A phenylalanine on a helix of the target, a winged helix DNA-binding domain-containing protein, marked the site studied here. Near it lay a glutamate, a histidine and a short strand. The structures and binding effects described below were all predicted by computation, not measured.

Target: MSSPLTDLDAVIHAPKRLAAMAILAASSGTDFAFLREHLQLSDSDLSKQMSALRAAGYVKVSKSGRGHGSTTTYTITRAGSAAYRRHRQALEALLHGEH

Starting design, a 67-residue minibinder: SWKSSTIYLPAEPDDDSEKRARRVGRAAAELLRRKGAEEVTVRLKVLDADEDRPPRIRITVTEYRDD

Here is the predicted structure of the unmutated complex.
């Protein structure tokens, strides 16, 4: 039986990555500009956070359109959605003092 | 110059998805206005499911920025 603390996800629990995951989990996708403005991050900082989430397998990038007119969309993966739910549940249990 | 950003929300069959999308769009627009944007528009487009994608609502927020 695991405790809530061991169920926390260290990648997701970073403040900027947690905020990004919350937006992505509530959406069917978003572009870089939306995340940057909503999270109030610099281009380089957001890119770093997205790279970490992609490396963990929680976020994927897809392109739509052709050539120079293509649009890049970030979406949460099935693994990311599951990890985010698990993290939220663990955090809630921890905050409520569950034994 | 004009700049746009986009977020997609799920269009759920038995929910007020458009109402939720309008709230998200208004919040996004208000954020840009507080940051000094002079002209901000929000457009919503309901997109039906297709071969690769579920039904969704595309929210596009467009602002004017003085470059």
């Amino acid at each position: 039986m695991s405790s809530p603390l061991t169920d926390l996800d260290a990648v997701i629990h970073a403040p900027k990555r947690l905020a990004a995951m919350a937006i992505l989990a509530a959406s069917s996708g978003t572009d870089f500009a939306f995340l940057r403005e909503h999270l109030q991050l610099s281009d380089s900082d957001l890119s770093k956070q997205m790279s970490a989430l992609r490396a963990a397998g929680y976020v994927k990038v897809s392109k739509s359109g052709r050539g120079h007119g293509s649009t890049t969309t970030y979406t949460i993966t099935r693994a990311g959605s599951a990890a985010y739910r698990r993290h939220r549940q663990a955090l809630e249990a921890l905050l409520h003092g569950e034994h | 110059s004009w700049k746009s950003s986009t977020i997609y929300l799920p269009a759920e069959p038995d929910d007020d998805s458009e109402k939720r999308a309008r709230r998200v769009g208004r919040a996004a627009a208000e954020l840009l206005r507080r940051k000094g944007a002079e002209e901000v528009t929000v457009r919503l487009k309901v997109l039906d499911a297709d071969e690769d994608r579920p039904p969704r609502i595309r929210i596009t927020v467009t602002e004017y920025r003085d470059d």

The binder's first strand paired with the target's strand from Ser28 to Thr30 and with the adjoining Asp31, while its first helix faced target Phe34, Glu37 and His38. Each round altered the working design, the best found up to that point.

## Round 1: Position 5

Binder serine 5, which packed against target Ala33 and Phe34, was changed to tyrosine. The modelled interface deteriorated sharply, and no reliable pose emerged. An aromatic ring probably needed more room than this spot offered.

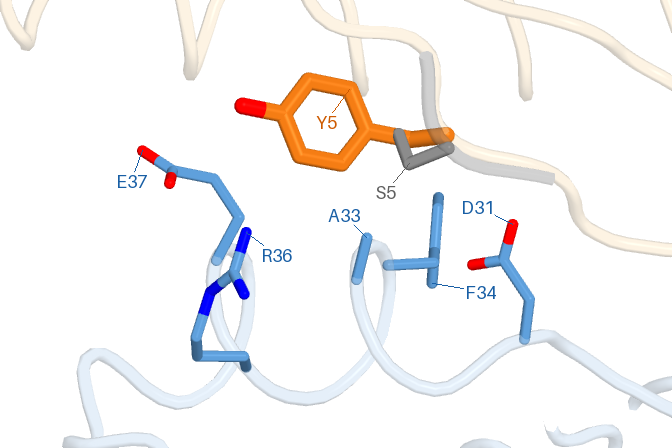
Serine 5 to tyrosine near target Ala33 and Phe34, with the old side chain in gray, the new one in orange and target residues in blue. In every panel, a dashed line is a polar contact in that particular model; the text goes by what most predictions agree on, which may be fewer bonds.

## Round 2: Position 7

The replacement was isoleucine 7 to leucine, at a strand position resting on target Ser27, Thr30 and Phe34. By the score the variant was far inferior, with no dependable placement. Leucine is equally large and hydrophobic but branches farther from the backbone, so isoleucine's shape, or its preference for strands, likely mattered.

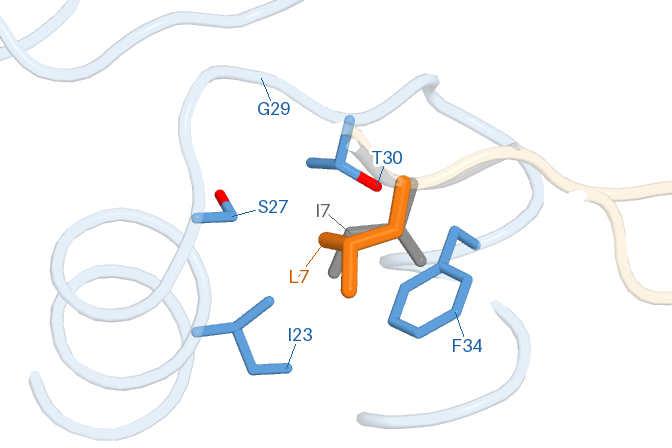
Isoleucine 7 to leucine beside target Ser27, Thr30 and Phe34.

## Round 3: Positions 7 and 8

Isoleucine 7 to serine was combined with tyrosine 8 to asparagine. The tyrosine had lain against target Ser28 and Gly29 and shared backbone hydrogen bonds with them. A large deterioration followed, leaving the modelled complex uncertain. Both replacements removed packing surface, and their effects could not be separated.

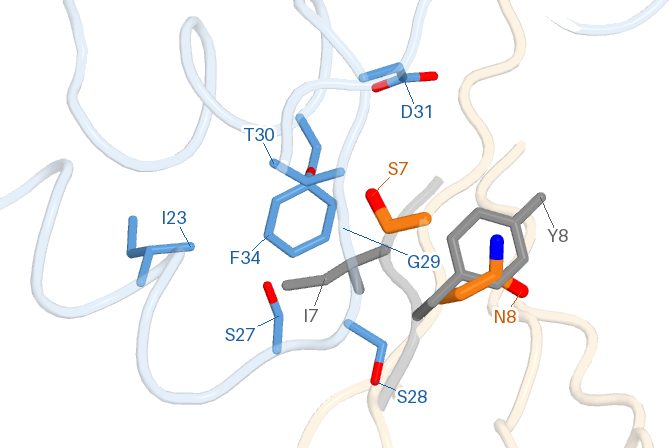
Isoleucine 7 to serine and tyrosine 8 to asparagine, overlaid on the earlier pose near target Ser28, Gly29 and Phe34.

## Round 4: Position 5

Serine 5, next to target Ala33 and Phe34, became isoleucine. This design was much inferior by the score and could not be placed with confidence. Even a strand-favoring hydrophobic residue seemed too bulky here.

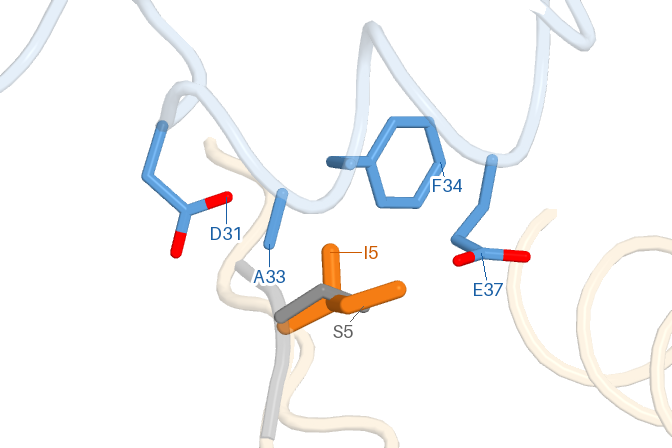
Serine 5 to isoleucine, overlaid on the earlier pose beside target Ala33 and Phe34.

## Round 5: Position 8

Tyrosine 8, which covered target Ser28 and Gly29, was changed to aspartate. The modelled interface deteriorated greatly and had no trustworthy pose. Glycine leaves its backbone open for a ring to lie on, a contact that a short, charged side chain presumably could not supply.

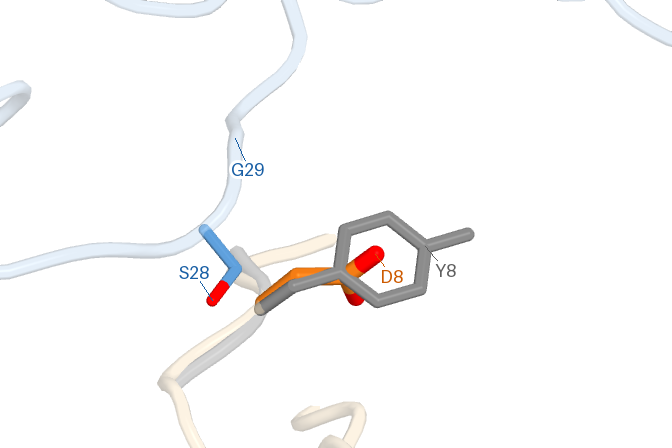
Tyrosine 8 to aspartate, overlaid on the earlier pose at target Ser28 and Gly29.

## Round 6: Position 7

Asparagine replaced isoleucine 7 against target Ser27, Thr30 and Phe34. The score put the variant far below the working design, and its position was unresolved. A polar amide was probably a poor substitute for branched hydrocarbon beside the target's phenyl ring.

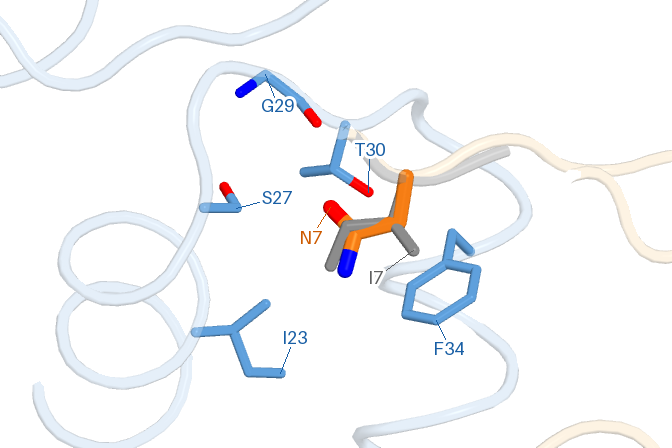
Isoleucine 7 to asparagine among target Ser27, Thr30 and Phe34.

## Round 7: Position 8

Tyrosine 8 to glutamate put a longer acid over target Ser28 and Gly29. The result was far inferior by the score, without a credible pose. Extra reach did not compensate, suggesting that the flat, uncharged ring was important.

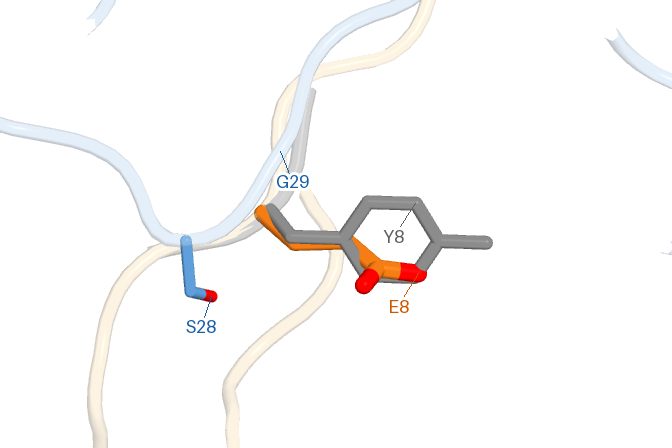
Tyrosine 8 to glutamate at target Ser28 and Gly29.

## Round 8: Positions 4 and 8

Serine 4, which only grazed target Asp31 and Ala33, became asparagine, and tyrosine 8, on target Ser28 and Gly29, became lysine. The modelled interface deteriorated severely, and no arrangement was convincing. Losing the ring would fit the earlier rounds, although position 4 may have contributed.

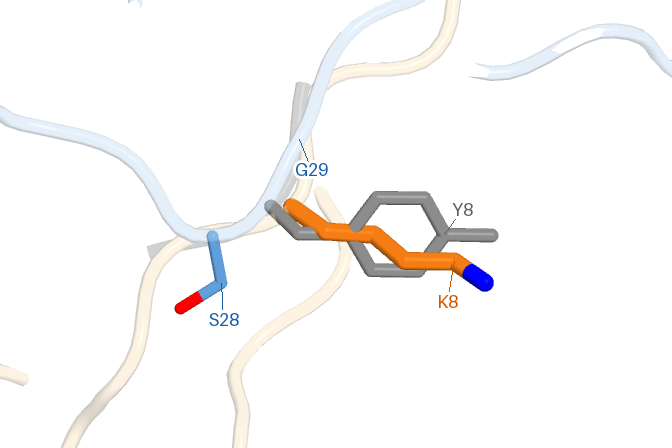
Tyrosine 8 to lysine, overlaid on the earlier pose at target Ser28 and Gly29.

## Round 9: Positions 31 and 32

On the binder's helix, leucine 31 to asparagine accompanied leucine 32 to lysine. The leucines had packed against target His38 and Glu37, respectively. The pair proved inferior by the score. Asn31 only brushed Glu37, and Lys32 formed a salt bridge to that glutamate while binder Lys35 lost its own. The design apparently gave up packing merely to exchange one ion pair for another.

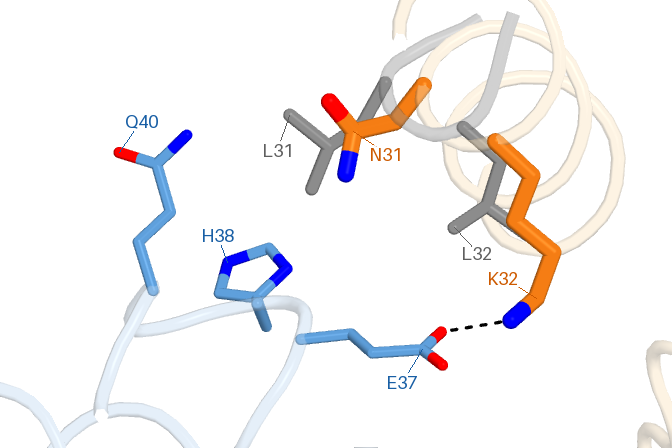
Leucine 31 to asparagine and leucine 32 to lysine near target Glu37 and His38.

## Round 10: Position 35

Binder lysine 35, the salt-bridge partner of target Glu37, was changed to tyrosine. The modelled interface deteriorated heavily, with no secure pose. Removing the positive charge was a likely cause, perhaps compounded by the ring's bulk.

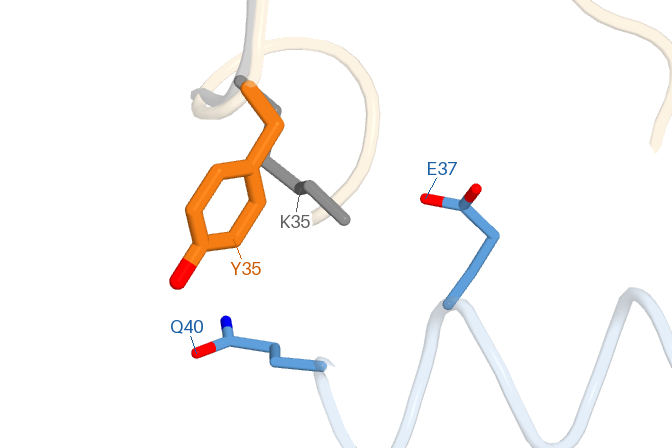
Lysine 35 to tyrosine, overlaid on the earlier pose near target Glu37 and Gln40.

## Round 11: Position 35

Lysine 35 to methionine placed a similarly long, flexible chain opposite target Glu37. It was far inferior by the score, and the complex was poorly defined. Length without charge appeared insufficient.

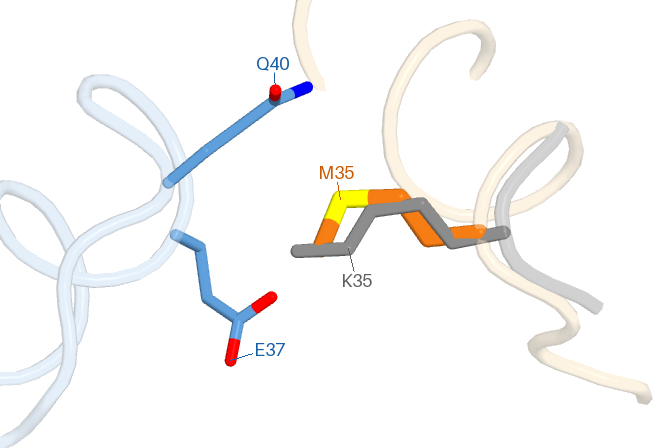
Lysine 35 to methionine, overlaid on the earlier pose beside target Glu37 and Gln40.

## Round 12: Position 35

Asparagine took the place of lysine 35 facing target Glu37. The modelled interface deteriorated, though less than in the previous two rounds. Asn35 made only glancing contact with target Glu37 and Gln40. A small polar group may have suited these surroundings better than a bulky one, but could not form the salt bridge. The starting sequence remained the working design.

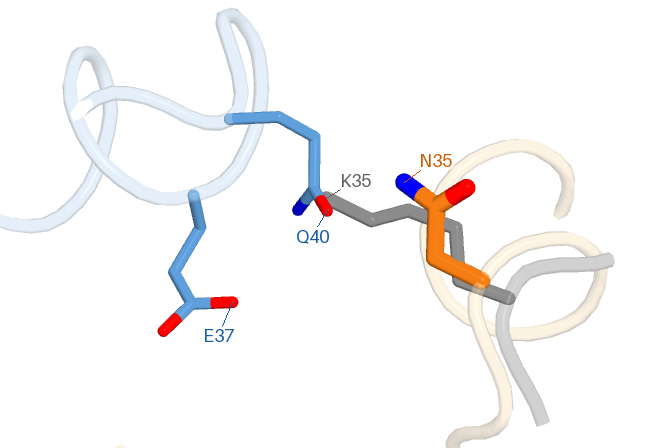
Lysine 35 to asparagine near target Glu37 and Gln40, with the old binder overlaid on the new pose.

## Round 13: Positions 52 and 63

Aspartate 52 to glutamate altered a binder loop with no stable target contact. With it came glutamate 63 to glutamine, on the third strand, where the acid had sat close to target Glu37. The modelled interface improved, and both replacements were carried forward. Gln63 touched Glu37 lightly, Glu52 still had no steady partner, and binder Pro10 lost its contact with target Ser27. Relief of repulsion between the two acids was a plausible reason, but neither replacement was tested alone.

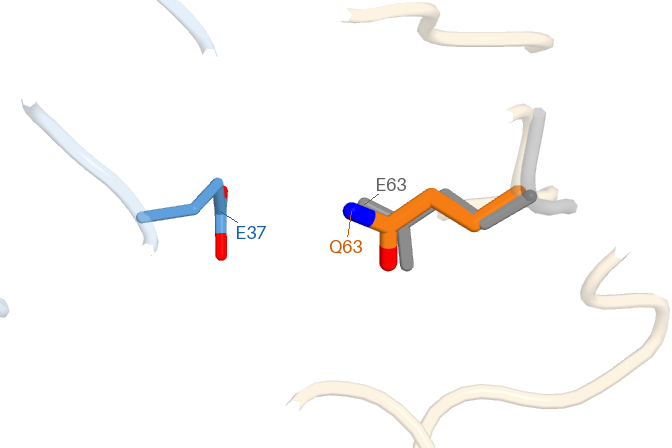
Glutamate 63 to glutamine beside target Glu37.

## Round 14: Position 4

Serine 4, in marginal contact with target Asp31 and Ala33, became proline. Superior by the score, this variant became the working design. Pro4 was just as peripheral, but binder Arg56 now packed against target Ser28, while binder Arg65 lost a salt bridge to target Glu37. Proline may have restrained the start of the strand, although its own contacts did not explain the gain.

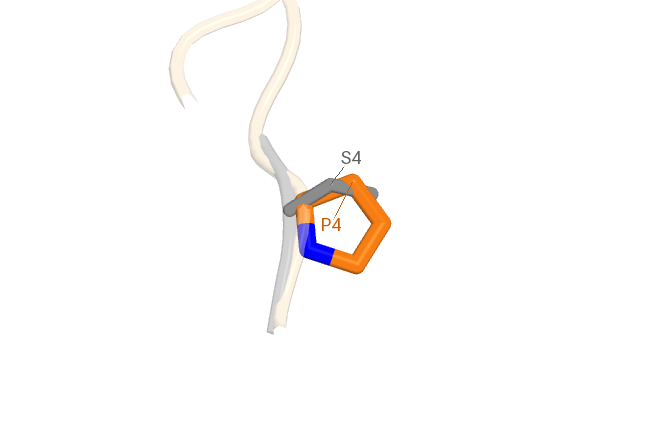
Serine 4 to proline, with no target residue close enough to be drawn.

## Round 15: Position 4

Proline 4, at the fringe of target Asp31 and Ala33, was changed to asparagine. The modelled interface deteriorated, so proline stayed. Asn4 skimmed the same residues, and binder Arg56 no longer packed on target Ser28. This was consistent with an indirect effect of backbone rigidity.

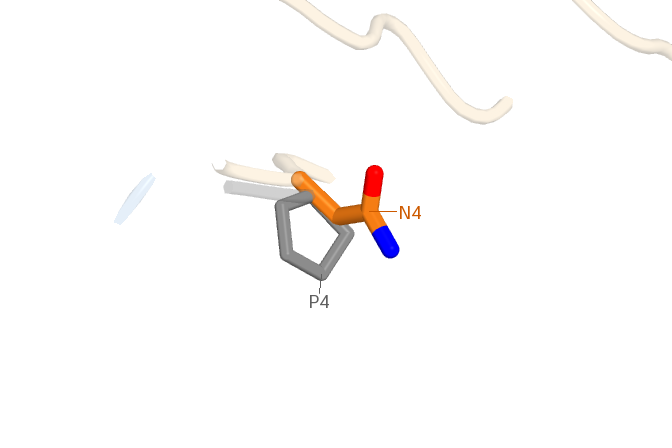
Proline 4 to asparagine, with no target residue near enough to appear.

## Round 16: Position 28

Alanine 28 in the binder's helix, which packed against target Phe34, was replaced by serine. The variant was superior by the score and was adopted. The new serine packed against target His38 and hydrogen-bonded to it. Its hydroxyl probably helped by adding a polar partner with little extra volume.

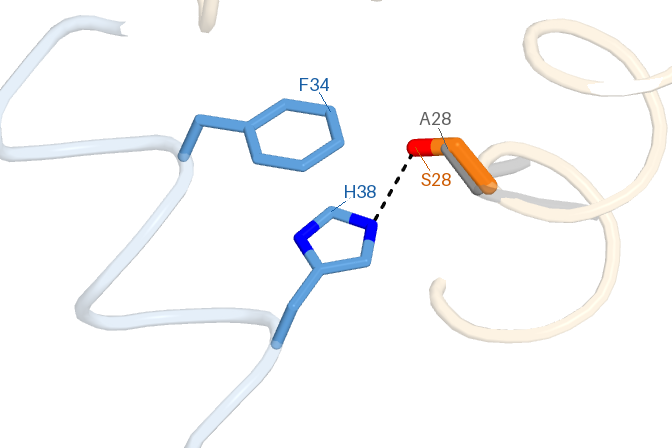
Binder alanine 28 to serine near target Phe34 and His38.

## Round 17: Position 5

Serine 5 to leucine enlarged the side chain facing target Ala33 and Phe34. The modelled interface deteriorated greatly, and the replacement was discarded. The binder shifted, leaving Leu5 just grazing target Ala26. Binder Arg56 left target Ser28, and two hydrogen bonds present in the working design disappeared: binder Arg20 to the backbone of target Ala26, and binder Gln63 to target Glu37. As with tyrosine and isoleucine, crowding was the likely cause.

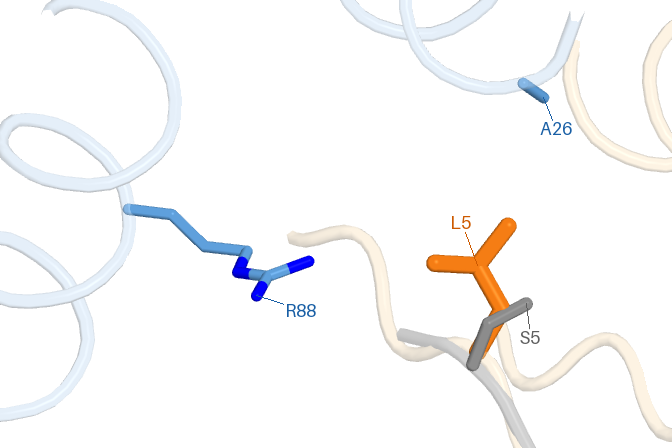
Serine 5 to leucine near target Ala26 and Arg88, with the old binder overlaid on the new pose.

## The resulting design

The best design came from round 16 and carried serine 4 to proline, alanine 28 to serine, aspartate 52 to glutamate and glutamate 63 to glutamine. It was far superior to the start by the score, with a confidently predicted interface in which binder Arg65 again formed a salt bridge to target Glu37.

Final design: SWKPSTIYLPAEPDDDSEKRARRVGRASAELLRRKGAEEVTVRLKVLDADEERPPRIRITVTQYRDD

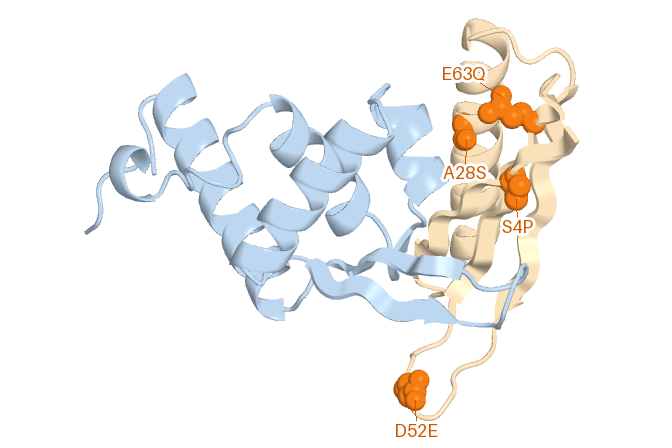
The final complex, with the target in pale blue, the binder in pale orange and side chains that differ from the start as orange spheres.

## What the target asked of a binder

The predictions favored a strand paired to the target through the backbones of binder Thr6 and Tyr8. Along it they preferred a small serine at position 5, isoleucine at 7 against target Phe34, and tyrosine at 8 over target Ser28 and Gly29. Proline at 4 seemed to help indirectly.

On the binder's helix, they favored serine at 28 to hydrogen-bond with target His38 and lysine at 35 to pair with target Glu37. Leucines at 31 and 32, and neutral glutamine at 63, were also preferred, though the evidence came only from paired replacements.

The changes predicted to be worth avoiding were added bulk at position 5, a reshaped or polar side chain at 7, an acid in place of the ring at 8, loss of the positive charge at 35 and, probably, a negative charge close to target Glu37.